# Fitting a minibinder to a strand edge of a Beggiatoa acetyltransferase

The binder covers an exposed strand at the N-terminus of its target, an acetyltransferase (N-acetylglutamate synthase) from Beggiatoa, together with the helical surface beside it. The strand offers backbone hydrogen bonds, and an adjoining helix presents a hydrophobic patch bordered by acidic residues. All structures and binding effects described here are computed rather than measured.

Target sequence: MAFISVAEPDDLSRIQRLLIDCHLPFEDLTPAHLQRFWVVKQGLTCIASIGLEEWGDIGLLRSLAVRFPHRNNDLASELVDMAELYAKDQKLKALYLLTTTAVAFFSKRHYQLITRENFPEVLKQTAEFHSLCPATAVCMWKPL

Starting minibinder, 67 residues: MVYVAPSEEGGKSWLLIKRKPNQEEAEEIKAFVREYFERRGDPEIAEKYAAAVEEAAENKEPLRVRN

Modelled complex:
């Protein structure tokens, strides 16, 4: 049985290792980000994660990662479900994300494409938008 | 799968069990919930949620609990 929990301060380096191993951006993570990070642990190892940045009444999903040996356990879907439930409880109106590799995954979950021009201006301040994701990253969103 | 989110702002915490637990699963969930919330200084929440897990296992219903 897998448990999703909020990241603890001691998890920062373990989450960074997970993101590195999954070829995802990790350099902007701070202890403050971890308050809206959810993880699945196996012993002292983080095997899956998702982050949420709250910006007014909208959110930016980030750092969705699952270690390769565990990708058959539906962990990515469960992590997105958790983030969406949290976002709805917090009365966020929509979730946004940038991705190069998971367009099909998020499309199946009813996320829609949006142009970089139409991406919310407040989210354009994020490191994800400015520099961490490549210019070829696809912008997606879902109303909640 | 079990979701646990500690209270961070406004004093709210969550417990969500998306599928009906059997008795063995309920014991595993209760142990996790107790350890998680007791470590965070919330033993009252730990026992509240452990009781809710046992009730869900008896009724065989999905569970969503908030403070």
């Amino acid at each position: 049985m897998a448990f999703i929990s909020v990241a603890e301060p001691d998890d920062l380096s373990r989450i960074q290792r997970l993101l590195i191993d999954c070829h995802l951006p990790f350099e902007d993570l701070t202890p403050a980000h971890l308050q809206r990070f959810w993880v699945v642990k196996q012993g002292l190892t983080c095997i899956a994660s998702i982050g949420l940045e709250e910006w007014g009444d909208i959110g930016l999903l980030r750092s969705l990662a699952v270690r390769f040996p565990h990708r058959n356990n539906d962990l990515a879907s469960e992590l997105v479900d958790m983030a969406e439930l949290y976002a709805k409880d917090q009365k966020l109106k929509a979730l946004y994300l940038l991705t190069t590799t998971a367009v099909a995954f998020f499309s199946k979950r009813h996320y829609q494409l949006i142009t970089r021009e139409n991406f919310p201006e407040v989210l354009k301040q994020t490191a994800e938008f400015h520099s961490l994701c490549p210019a070829t990253a696809v912008c997606m969103w879902k109303p909640l | 799968m079990v979701y646990v989110a500690p209270s961070e702002e406004g004093g709210k915490s969550w417990l969500l069990i998306k599928r009906k637990p059997n008795q063995e699963e309920a014991e595993e969930i209760k142990a996790f919930v107790r350890e998680y919330f007791e470590r965070r200084g919330d033993p009252e929440i730990a026992e509240k949620y452990a009781a809710a897990v046992e009730e869900a296992a008896e009724n065989k219903e999905p569970l969503r609990v908030r403070n």

At the outset, binder strand 1 pairs with the target strand at I4, while binder helix 1 covers target M1 and F3. Binder K18 forms salt bridges with target E78 and D81, as binder R66 does with target D89.

Each round modifies the parent, the best design so far, and its replacements are kept only if they bring a predicted gain. Residues belong to the binder unless marked as the target's.

## The paired strands

Round 1 makes V2→L + P6→V + E9→I, which is predicted to be beneficial. Proline has no backbone NH to donate, whereas V6 can join the strand pairing and hydrogen-bonds to target I4. The pose shifts, and position 2 moves from target F3 and I4 to lie against target M1, with a backbone bond to target A2. Where E9 had no lasting partner, I9 nestles among target V6, W38 and Y86. Better pairing and hydrophobic burial may both contribute, and all three replacements enter the parent.

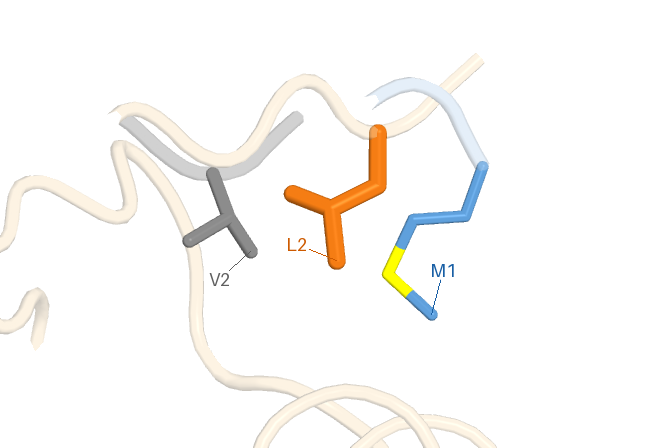
V2→L beside target M1, with the old binder overlaid on the new pose, the old side chain gray, the new one orange and the target blue. Throughout, dashed lines are the polar contacts of just the one model drawn; a bond that most other predictions lack is treated as absent in the text.

In round 2, L2→H + F32→L + R66→K gives a predicted loss. H2 keeps the backbone bond but gives up the contact with target M1. In helix 1, L32 still meets target F3, although E28 no longer does, and K66 in strand 3 preserves the salt bridge to target D89. Thinner hydrophobic cover over the target's N-terminus is a plausible cause.

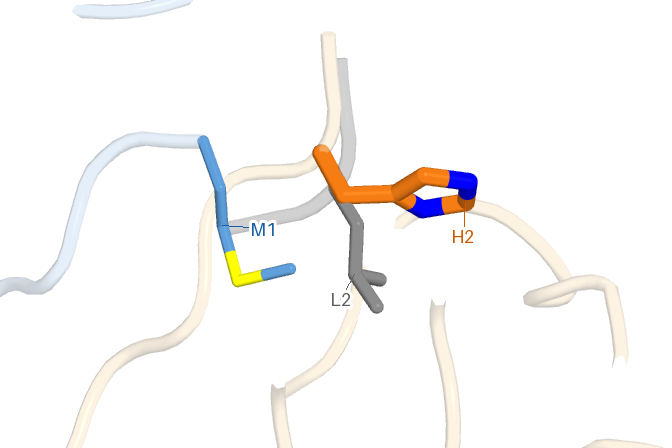
L2→H beside target M1.

Round 3 tries M1→I + R40→L and is predicted to be neutral. Isoleucine rests against target M1 as methionine did. In this parent R40, in helix 1, only grazes target V6 and E8, so little seems to be sacrificed when leucine fails to reach them.

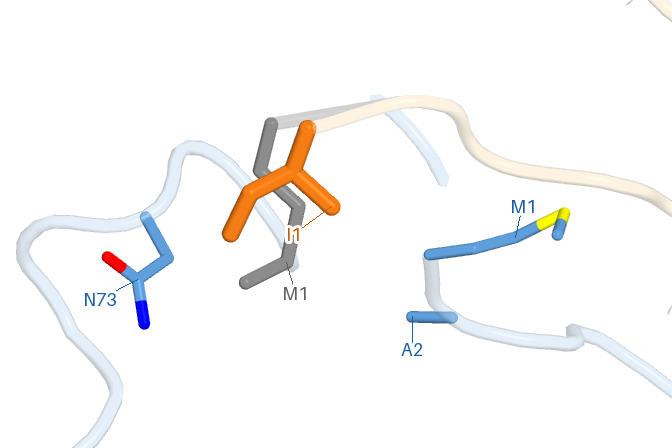
M1→I with target M1, A2 and N73.

Y3→N + I9→W, in round 4, also comes out neutral in the prediction. N3 trades the ring's contacts with target A2 and L75 for hydrogen bonds to target E78 and the backbone of target N73. W9 leaves target V6 and W38 for the helix bearing target M82, L85, Y86 and D89, while L2 loses its hold on the target. The new contacts may simply offset the lost ones.

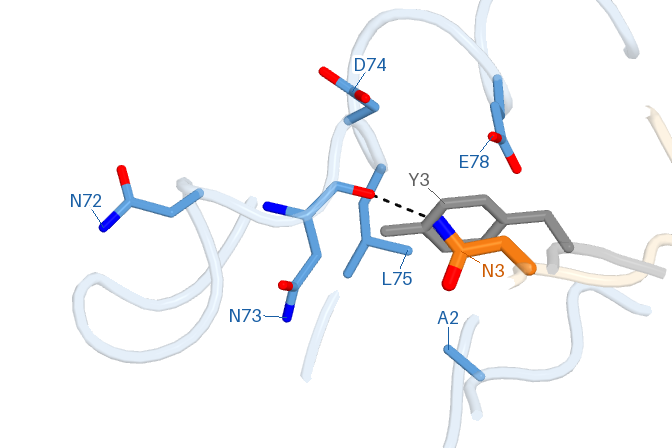
Y3→N with target A2, N73, L75 and E78.

Round 5 brings a predicted gain with Y3→F + G10→D. F3 retains the contacts with target A2, L75 and E78 and adds target D74, suggesting that the hydroxyl is dispensable. In the loop after strand 1, D10 forms a salt bridge with target R36, where glycine had no partner. Either change could be responsible, and both are carried forward.

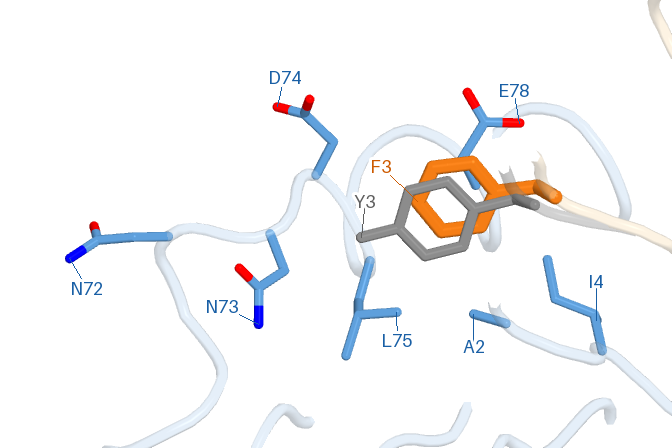
Y3→F with target A2, D74, L75 and E78.

## The rim of the interface

Round 6 combines K60→G + R64→Y, for a large predicted gain. In strand 3, R64 only brushed target L85, whereas Y64 lays its ring against it, a good chemical match for leucine. Loop position 60 stays clear of the target before and after, though glycine might ease the loop's conformation. Their contributions cannot be separated, and both join the parent.

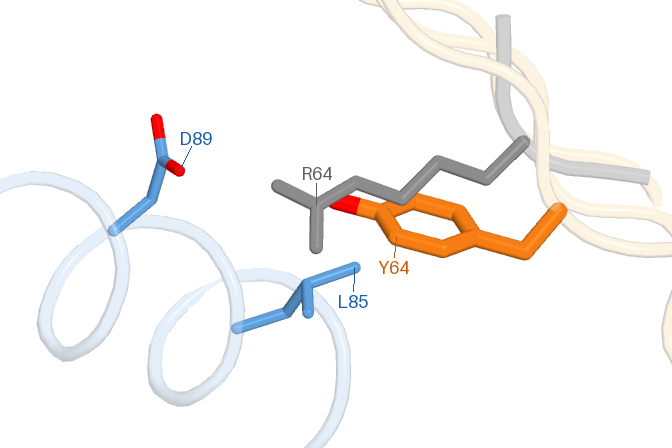
R64→Y with target L85 and D89.

In round 7, M1→Q + D42→L is predicted to be neutral. Q1 keeps the contact with target M1 but not target A2, and loop position 42 engages the target in neither form. As in round 3, the binder's first residue appears to allow some variation.

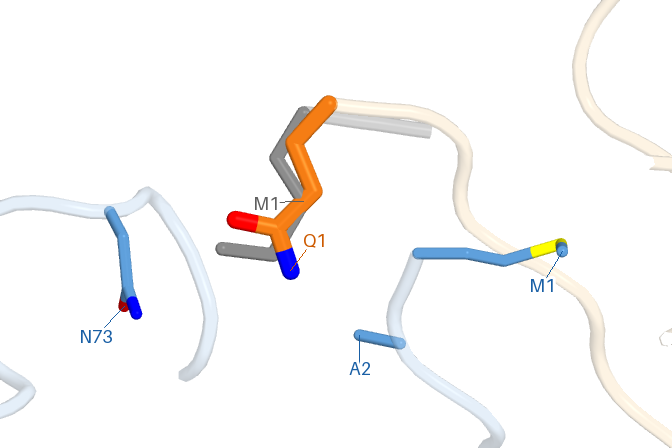
M1→Q with target M1, A2 and N73.

Round 8, M1→V + I9→M + D10→S, is predicted to be strongly deleterious. V1 loses target A2, a loss tolerated in round 7. M9 still reaches target V6, W38 and Y86 and also touches target R36, but S10 cannot replace the salt bridge to that arginine. The missing charge pair and the greater flexibility of methionine are both reasonable suspects.

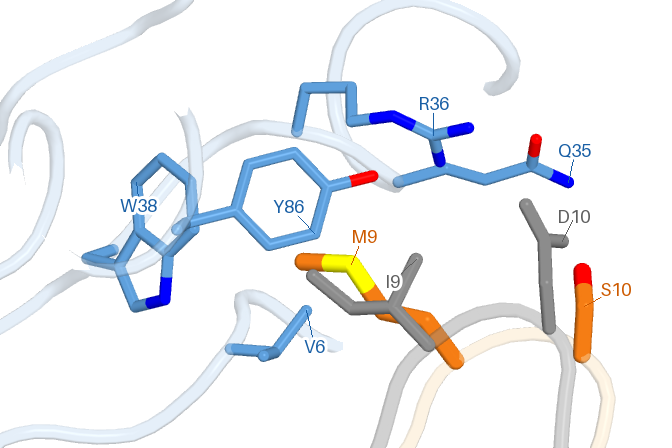
I9→M + D10→S with target V6, R36, W38 and Y86.

E8→D + E35→D leaves the prediction essentially unchanged in round 9. Both replacements shorten a side chain while preserving its charge. Position 8, in strand 1, skims target V6 either way, and position 35, in helix 1, has no persistent partner, so little appears to be at stake.

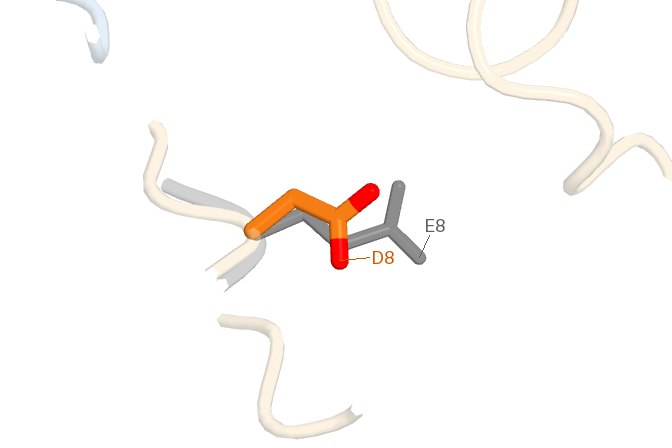
E8→D, with no target residue near enough to be drawn.

Round 10 tests E8→D + E54→Q, with a neutral predicted result. D8 again lies at the fringe of target V6, and position 54, in helix 2, remains off the interface. Y64 loses its contact with target L85 at no evident cost, a reason for caution in crediting round 6 to that contact alone.

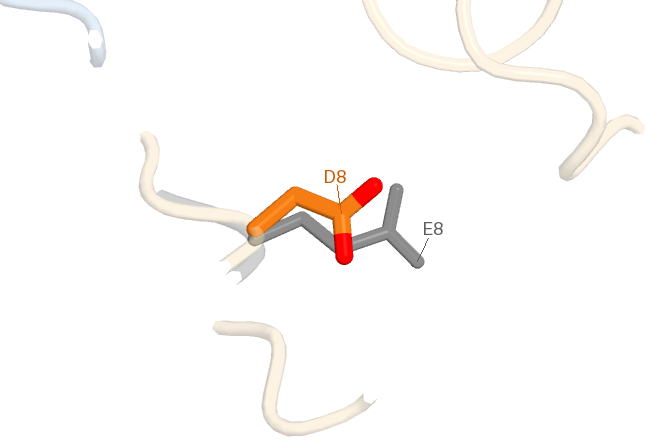
E8→D, shown without target residues because none lies close enough.

## The hydrophobic surfaces along the target strand

In round 11, M1→F + V4→L produces a large predicted loss. F1 keeps target A2 but exchanges target M1 for target N73. L4 retains its backbone bonds and its contact with target F3, yet also loses target M1. The backbone bond from L2 to target A2 disappears, as does the contact of V6 with target S5. The added bulk may disturb the seating of strand 1.

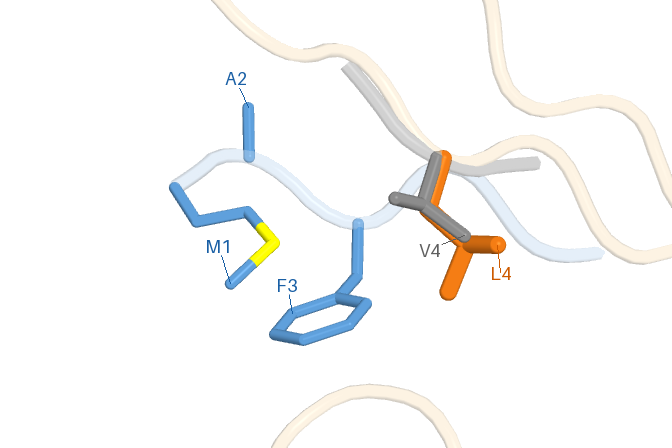
V4→L with target M1, A2 and F3.

Round 12 makes L2→I + I9→S, predicted to be strongly deleterious. I2 reproduces the contacts of leucine, but the small, polar S9 abandons target V6, W38 and Y86 and only just reaches target Q35. Uncovering that hydrophobic patch is the likeliest explanation, although I2 may share the blame.

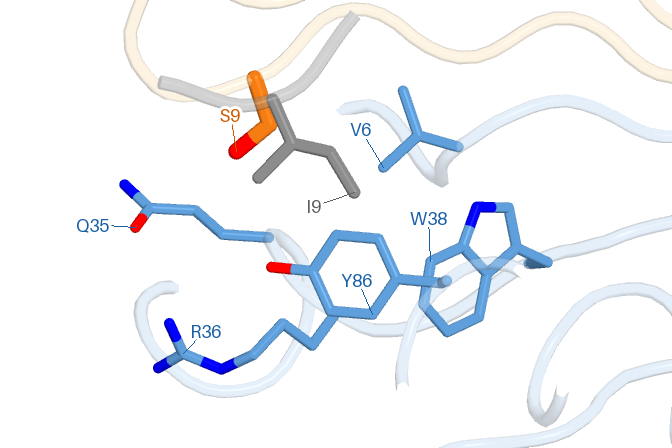
I9→S with target V6, Q35, W38 and Y86.

K18→M + I29→M + F32→I, in round 13, carries a large predicted loss. Loop residue 18 exchanges its salt bridges to target E78 and D81 for nonpolar contacts with target M82 and L85. I29 covered target M1 and F3, whereas M29 scarcely reaches the former, though I32 now touches both. Binder F3 also withdraws from target D74 and L75. The new hydrophobic contacts apparently cannot make up for the lost charge pairing and altered fit.

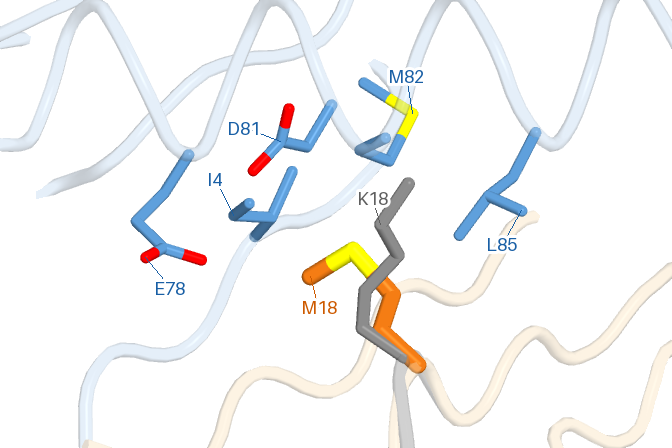
K18→M with target E78, D81, M82 and L85, the old binder overlaid on the new pose.

For round 14, L2→I + E28→D is predicted to be deleterious. I2 again keeps the contacts of leucine, but nearby V4 loses target M1. In helix 1, E28 spanned target M1 and F3, and the shorter D28 reaches only the methionine. Reduced reach at position 28 or β-branching at position 2 could loosen this cluster.

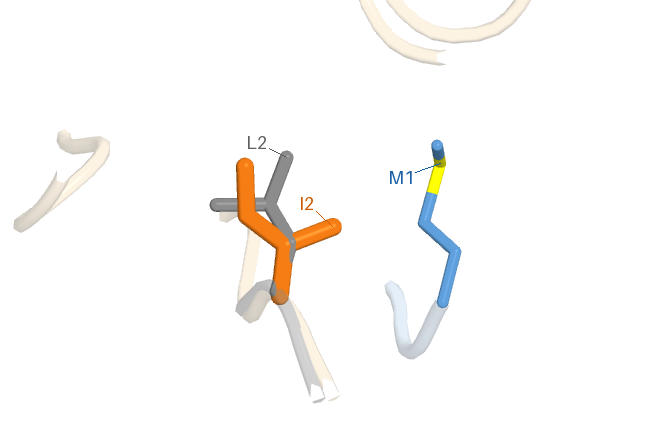
L2→I beside target M1.

Round 15 pairs S7→R + F32→L, and the predicted loss is large. In strand 1, S7 lightly touched target V6 and W38, whereas R7 extends across target M82 and L85 to form a salt bridge with target D89. Meanwhile I9 loses target V6 and W38, and binder V6 loses target S5. Arginine may pull the strand out of place. L32 still contacts target F3, but it also featured in the loss of round 2 and may contribute.

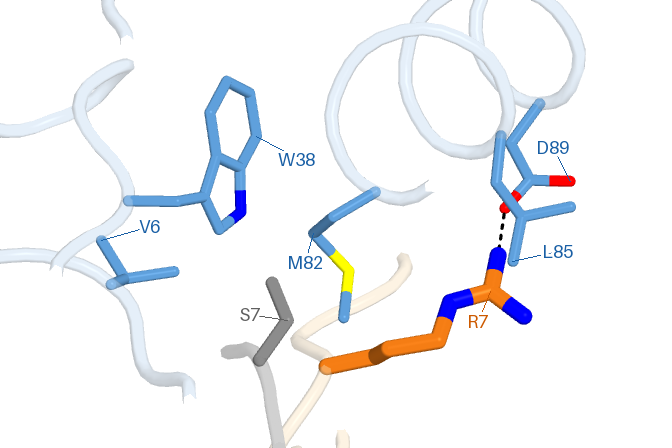
S7→R with target V6, W38, M82, L85 and D89.

In round 16, L2→M + F3→W + E25→Y is predicted to be strongly deleterious. Each new residue keeps its predecessor's partners: target M1 and A2 for M2, target A2, D74, L75 and E78 for W3, and target M1 for Y25 in helix 1. Elsewhere, binder M1 parts from target M1, and I29 from target F3. Crowding is possible, but the contacts do not explain so large a loss.

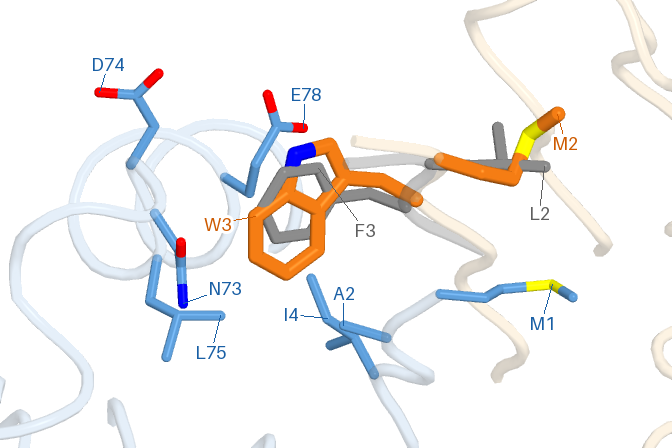
F3→W + L2→M with target M1, A2, D74, L75 and E78.

## The whole interface

The best design is the parent established in round 6. It carries V2→L + Y3→F + P6→V + E9→I + G10→D + K60→G + R64→Y, a large predicted gain over the starting design.

Final sequence: MLFVAVSEIDGKSWLLIKRKPNQEEAEEIKAFVREYFERRGDPEIAEKYAAAVEEAAENGEPLYVRN

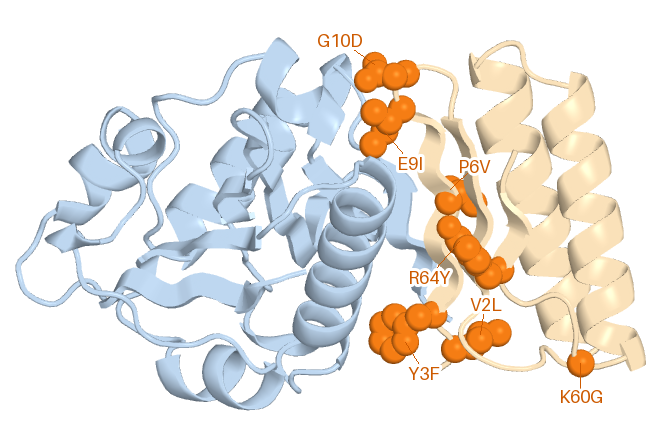
The whole final complex, with the target pale blue, the binder pale orange and the side chains that differ from the start as orange spheres.

The predictions favor a binder whose backbone at positions 2, 4 and 6 pairs with target A2 and I4, using leucine, valine and valine respectively. On this framework they favor phenylalanine at position 3 against target L75 and E78, and isoleucine at position 9 among target V6, W38 and Y86. In helix 1, the long E28, aliphatic I29 and aromatic F32 together cover target M1 and F3.

Around that core, the favored design matches charges: acidic D10 with target R36, basic K18 with target E78 and D81, R66 with target D89, and R39 and R40 with target E8, although R40 is replaceable in an earlier parent. Tyrosine at position 64, near target L85, is favored together with glycine at position 60.

Positions 8, 35, 42 and 54 tolerate the replacements tried, and position 1 accepts isoleucine or glutamine. Because replacements come in groups, the warnings apply to combinations. The predictions disfavor those that add bulk around the target's N-terminus, shrink the helix 1 side chains covering it, remove the charge at position 10 or 18, or leave a small polar residue at position 9. Extra contacts with target M82 and L85 bring no predicted gain when they come at the expense of established ones.